Client: A methionine on one strand sits amid the binding site of my target, the cyanophage baseplate Pam3 plug gp18 domain-containing protein from Acetobacter.

The target sequence is: MSTSSSSSGGTADLVMIPLASTAAQMLRVTLSGQSIQIAVRQRSTGLYADFWLANTRLLSGVLCQDRTWLVRDEAIGLPGDFTFADTQGTQDPTYDGLGSRYLLLYRAGWT

My starting minibinder, 79 residues long, is: MTKEEREARIKKILDAAKGLGPEAAERQKKVIKSVANQDRPGDPAFEKARDELFEKLEKAKTAEEVFKYQIEFVMEQNQ

Predicted structure:
């Protein structure tokens, strides 16, 4: 039995965040043992996301794009990164397909 | 959404989930339950469907199964 401990779970920790098909929503989830709030809002120019760690807003107004990481910078302070994936193609997400066509995925860690 | 489109979406997601272990399955169950409990409070039809989903989640052993049930639930609620 190995006693070397890897810190944290691997980069393969994947969570699919269940979203509703609505133009504006906010939800709280525990990710990587931390309380995360996520707000998603449809605007005329695209779908935008805000992220909190607990009640501290760390990122706001990020344009959601298909298969494009939203946080991208460990220094922002979130415990991992988020991306949308279009299950029917490569279109950027819009509110009417959230939760089924456009999936929000969370990957824990930064390596 | 057609049945064929639904099946294709499920396959893509299940392929992504195949490399995940049982810890990921348990984590996903917690996320699904937390978010579903925030949604549509006081809607008895939704609450019944949510409880049925939770029963399926308790029996699921793999992340692939859990992801499948989540997607099916969302697709049913969007009809």
């Amino acid at each position: 039995m190995s006693t070397s401990s890897s810190s944290s779970g691997g980069t393969a920790d994947l969570v699919m965040i269940p979203l509703a098909s609505t133009a504006a929503q906010m939800l709280r989830v525990t990710l990587s043992g931390q309380s995360i709030q996520i707000a998603v809002r449809q605007r005329s120019t695209g779908l935008y996301a805000d992220f909190w760690l607990a009640n501290t807003r760390l990122l706001s107004g990020v344009l959601c794009q298909d298969r494009t990481w939203l946080v991208r910078d460990e220094a922002i302070g979130l415990p991992g990164d988020f991306t949308f994936a279009d299950t029917q193609g490569t279109q950027d997400p819009t509110y009417d397909g959230l939760g089924s066509r456009y999936l929000l995925l969370y990957r824990a860690g930064w390596t | 959404m057609t049945k064929e489109e639904r099946e294709a979406r499920i396959k893509k997601i299940l392929d992504a989930a195949k490399g995940l272990g049982p810890e990921a399955a348990e984590r996903q169950k917690k996320v699904i339950k937390s978010v579903a409990n925030q949604d549509r409070p006081g809607d008895p039809a939704f609450e019944k469907a949510r409880d049925e989903l939770f029963e399926k989640l308790e029996k699921a052993k793999t992340a692939e199964e859990v992801f499948k049930y989540q997607i099916e639930f969302v697709m049913e609620q969007n009809q």

Consultant: That is target M16. Binder Q28 and Q70 hydrogen-bond to its backbone, while binder F67 and I71 rest against it. All structures and binding effects here are computed, not measured.

Client: Does the G21D/E64K variant bind more or less avidly than the start?

Consultant: Less avidly, by prediction. Neither binder G21, in a loop, nor E64, in helix 4, holds a steady target contact. The variant cannot be placed reliably, so contacts don't explain the decline.

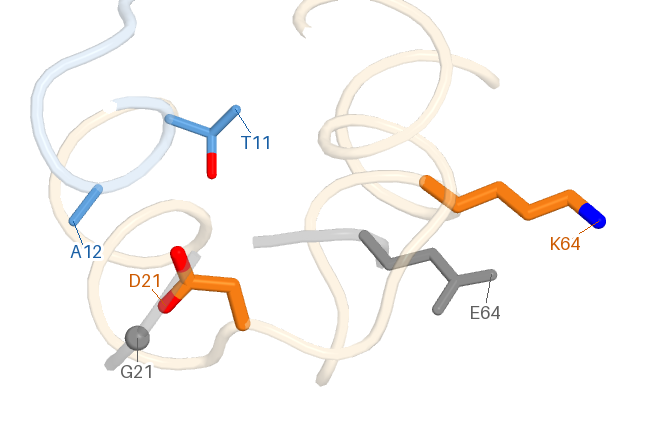
G21D/E64K near target T11 and A12, with old side chains gray, new ones orange and target residues blue. In every panel, a dashed line is a polar contact in that particular model; the text counts only contacts that most of the models share.

Client: Should R27Q be avoided?

Consultant: Not necessarily; it's predicted to be neutral. This helix 2 residue loses its salt bridge to target D13, stays against V15 and gains a hydrogen bond to the target's T30 backbone, which may compensate. The start remains the current lead.

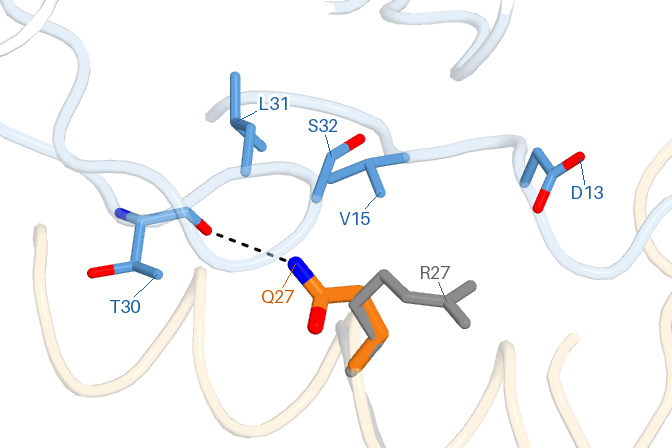
R27Q with target D13, V15 and T30.

Client: Does D39M turn this into a better or a worse binder?

Consultant: A better one, as modelled. The loop aspartate has no stable partner, whereas methionine reaches target P18 and L19, probably covering nonpolar surface that suits a carboxylate poorly. Binder N78 also gains a hydrogen bond to the target's L98 backbone. This variant becomes the current lead.

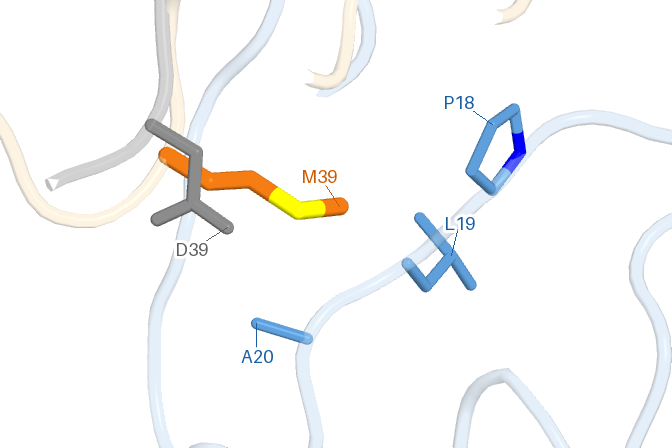
D39M with target P18, L19 and A20.

Client: Is binding better after L20M/I71R, or not?

Consultant: Not better; predicted binding is about unchanged. At binder loop position 20, methionine keeps target T11 and L14 but loses A12. In helix 4, arginine trades target M16 for a hydrogen bond to the S100 backbone. Binder A16 gains a contact while M1, R9 and I13 lose theirs, so gains and losses may cancel.

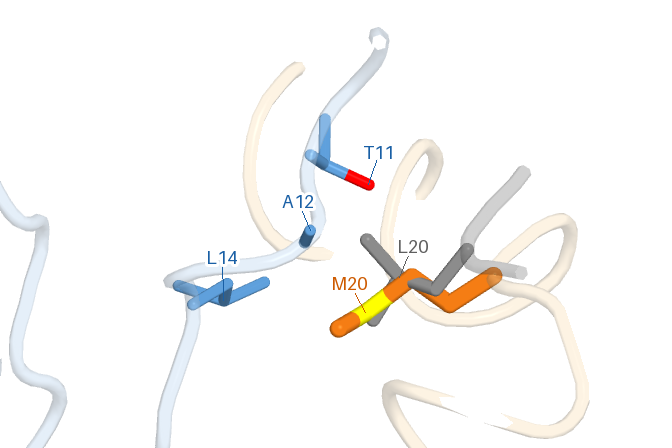
L20M with target T11, A12 and L14.

Client: Would Q28I/Q70M make the binder better?

Consultant: Probably not; the prediction is far worse, with no dependable bound arrangement. Both glutamines, on helices 2 and 4, hydrogen-bond to the target's M16 backbone, which neither new side chain can do. Losing both bonds may be the cause, but neither swap can be blamed alone.

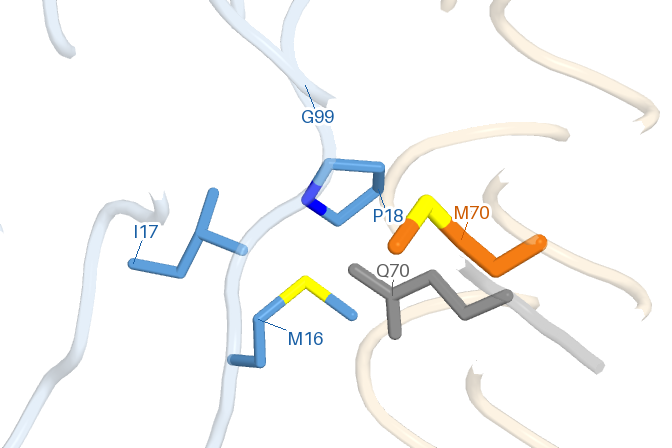
Q70M with target M16, I17, P18 and G99.

Client: If we introduce Q70L, should we expect improvement?

Consultant: No, expect no meaningful change. Leucine gives up the hydrogen bond but still lies against target M16 and P18, so that bond seems dispensable when the replacement fits. Binder M39 shifts from target P18 and L19 to A20. The current lead keeps Q70.

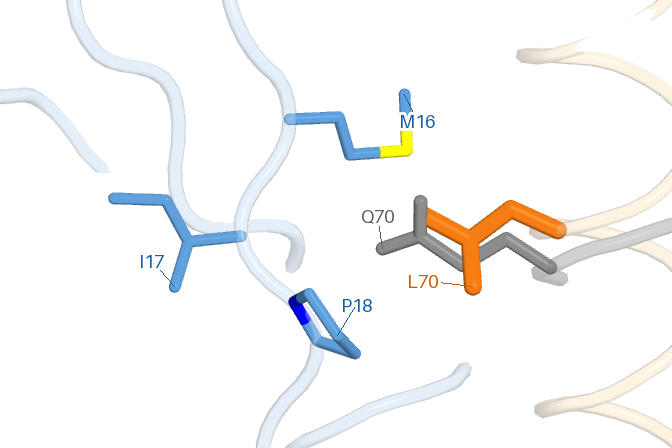
Q70L with target M16, I17 and P18.

Client: Does Q70V bind more or less avidly than the current lead?

Consultant: Less avidly, the prediction says. Valine touches target M16 but loses both the hydrogen bond and P18, and contacts elsewhere rearrange. Shorter than leucine and branched nearer the backbone, it probably lacks the reach and suits the helix less well.

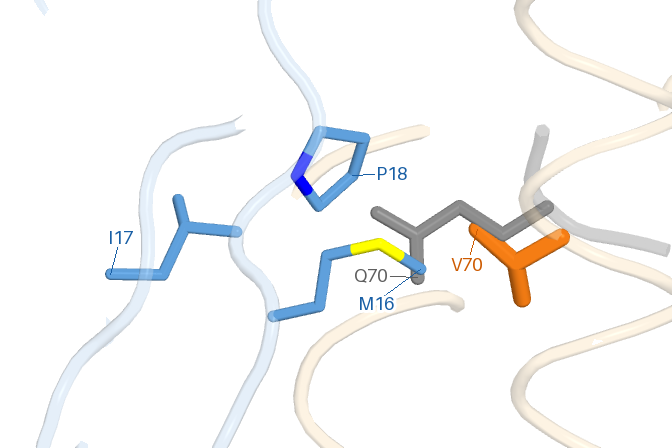
Q70V with target M16, I17 and P18.

Client: Should I steer clear of L20V?

Consultant: Not necessarily; its computed effect is neutral. Valine keeps target A12 but loses T11 and L14, and binder F67 also leaves target L14. This binder loop apparently tolerates a smaller nonpolar side chain.

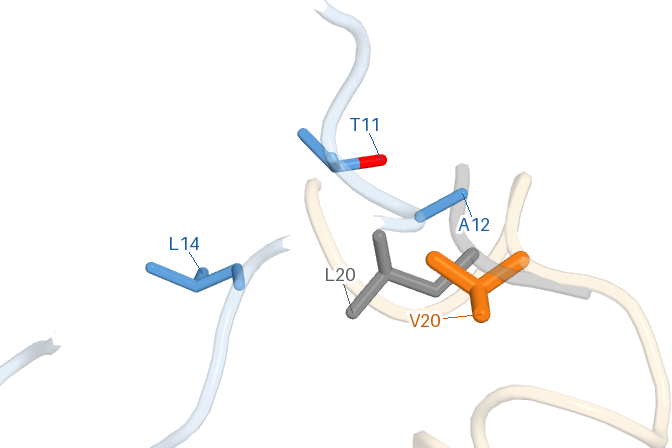
L20V with target T11, A12 and L14.

Client: Does L20E/F67R make a better or a worse binder?

Consultant: A worse one, by prediction. Binder L20 and F67 together cover target T11, A12, L14 and M16, and neither replacement keeps a lasting contact. Charges probably suit this largely nonpolar patch poorly, though the two effects can't be separated.

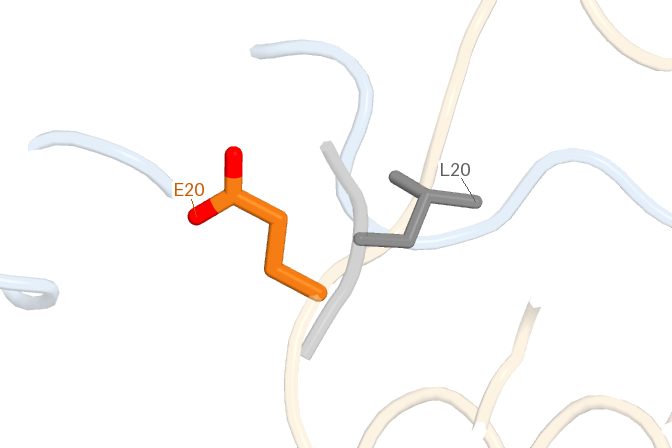
L20E, with the old binder laid onto the new pose and no target residue near enough to draw.

Client: Is binding better after A17V/A36L?

Consultant: Better, yes, as modelled. Neither alanine steadily meets the target. Valine in helix 1 now grazes target L14, and leucine in helix 2 just brushes target P18. They may extend the nonpolar rim, but such light contacts explain little, and neither swap earns the credit alone. Both join D39M in the current lead.

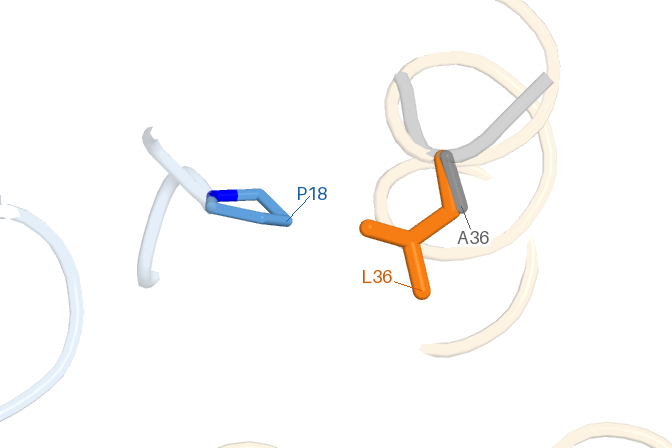
A36L with target P18.

Client: Would A16K/Q70L make the binder better?

Consultant: Probably not; the prediction looks unchanged. Lysine in helix 1 reaches target L14, which alanine does not, while leucine again keeps target M16 and P18 without the hydrogen bond. Extra contact need not mean improvement, and neither swap is kept.

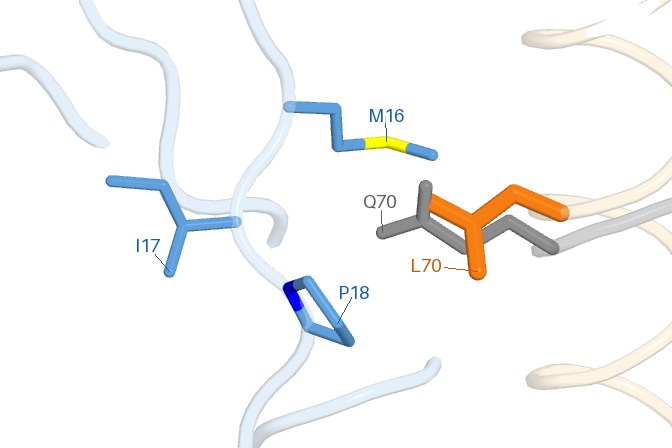
Q70L with target M16, I17 and P18.

Client: With F67Q/Q70L, should we expect the binder to improve?

Consultant: No, expect a large decline. Binder F67 spans target L14, V15 and M16, while glutamine keeps only M16. Since Q70L is tolerated in other variants, the likely cause is losing the aromatic ring that covers this hydrophobic strand.

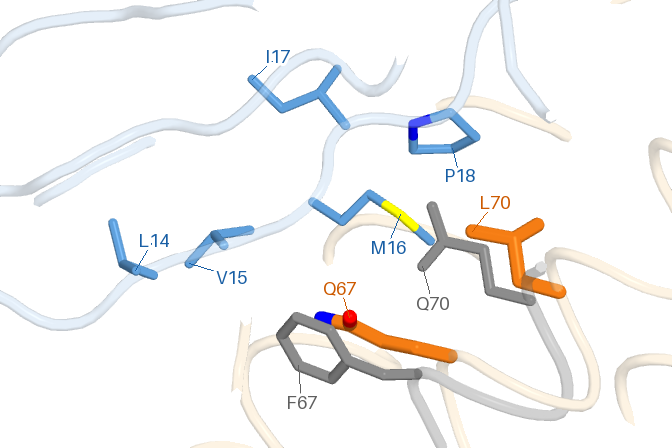
F67Q/Q70L with target L14, V15, M16 and P18.

Client: Does N78R bind more or less avidly than the current lead?

Consultant: About equally, by prediction. The helix 4 asparagine hydrogen-bonds to target S21, whereas arginine only skims target S100. That bond seems to contribute little, and N78 stays.

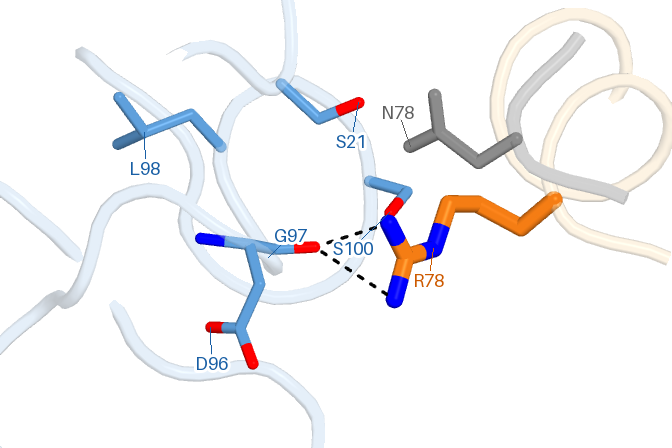
N78R with target S21, L98 and S100.

Client: Should V74M be avoided?

Consultant: No, it greatly boosts predicted binding. Both side chains sit against target loop residues G99 and S100, so the partners alone don't explain the gain. The longer, flexible methionine may fit more snugly between helix 4 and the backbone that glycine leaves exposed. V74M joins the current lead.

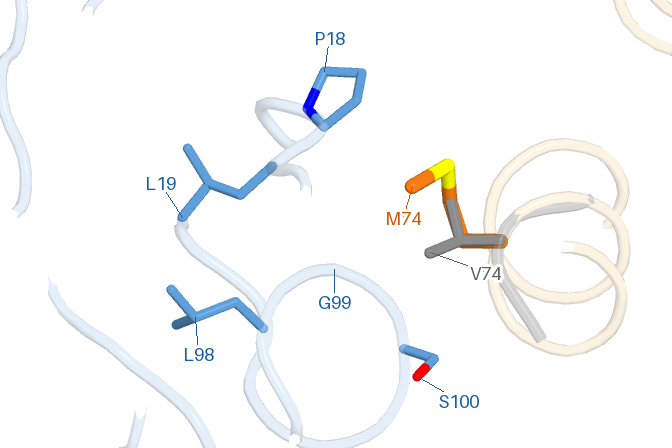
V74M with target L98, G99 and S100.

Client: Does Q38L give a better or a worse binder?

Consultant: Neither; it stays comparable in the prediction. The helix 2 glutamine touches target L27 and hydrogen-bonds to the R28 backbone. Leucine does neither, and binder V35 loses target L27 and V29, suggesting this edge carries little weight. Q38 stays.

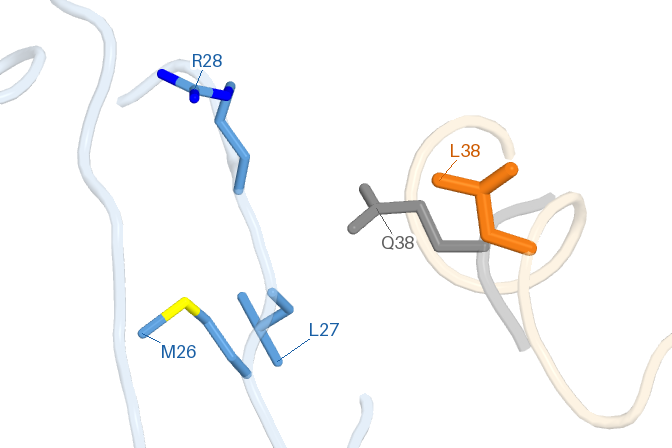
Q38L with target M26, L27 and R28.

Client: Is binding better after Q70F, or not?

Consultant: It's predicted to be far worse. Phenylalanine meets target M16 and P18 without the hydrogen bond, but so does the tolerated leucine. The ring's bulk may push its neighbours away: binder R27 and F67 lose target V15, and binder M74 loses target S100.

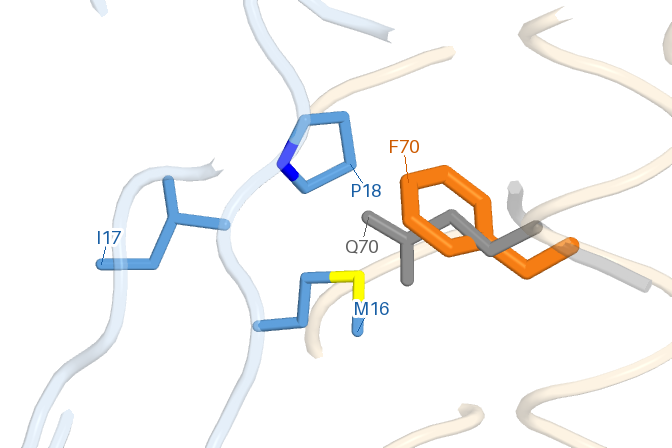
Q70F with target M16, I17 and P18.

Client: Would S34W make the binder better?

Consultant: Probably not; it looks worse as modelled. The helix 2 serine only grazes target R28, while tryptophan hydrogen-bonds to that residue's backbone and leans on target V29. These added contacts don't explain the decline, though the large ring may be hard to accommodate.

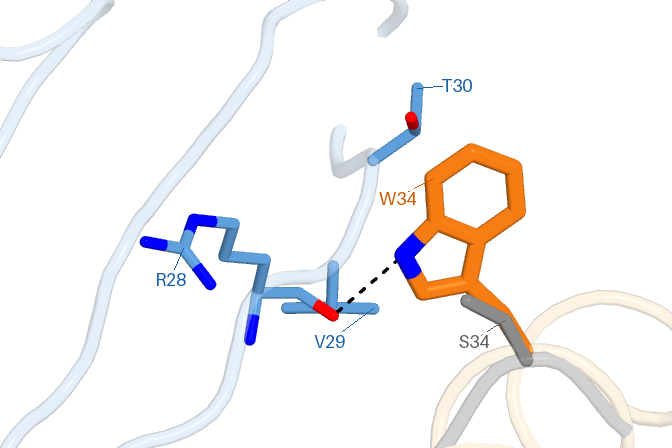
S34W with target R28, V29 and T30.

Client: Which design comes out best overall?

Consultant: A17V/A36L/D39M/V74M, predicted to bind far better than the start. Its sequence is: MTKEEREARIKKILDAVKGLGPEAAERQKKVIKSVLNQMRPGDPAFEKARDELFEKLEKAKTAEEVFKYQIEFMMEQNQ

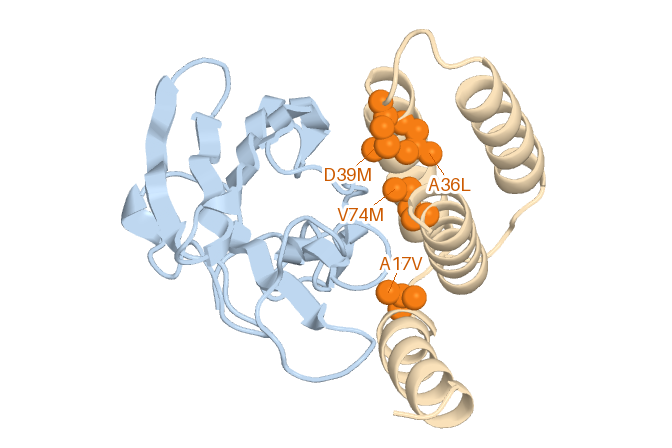
The final complex, with the target pale blue, the binder pale orange and side chains changed from the start as orange spheres.

Client: What does this target want from a binder?

Consultant: The predictions favor nonpolar cover along the target from L14 to A20, and over its G99 and S100. On the binder, the clearest gains come from methionine at 74 and at 39, with V17 and L36 helping as a pair. At the centre, they favor keeping aromatic F67 and the glutamines at 28 and 70 that bond to the target's M16 backbone. Binder position 70 appears sensitive to size and shape, accepting leucine but neither valine nor phenylalanine.

Binder positions 20, 27, 38 and 78 are more forgiving of the single swaps tried. The predictions argue against tryptophan at 34, G21D/E64K, replacing both central glutamines together, and the variants that put charged or polar side chains at 67, over the target's hydrophobic strand.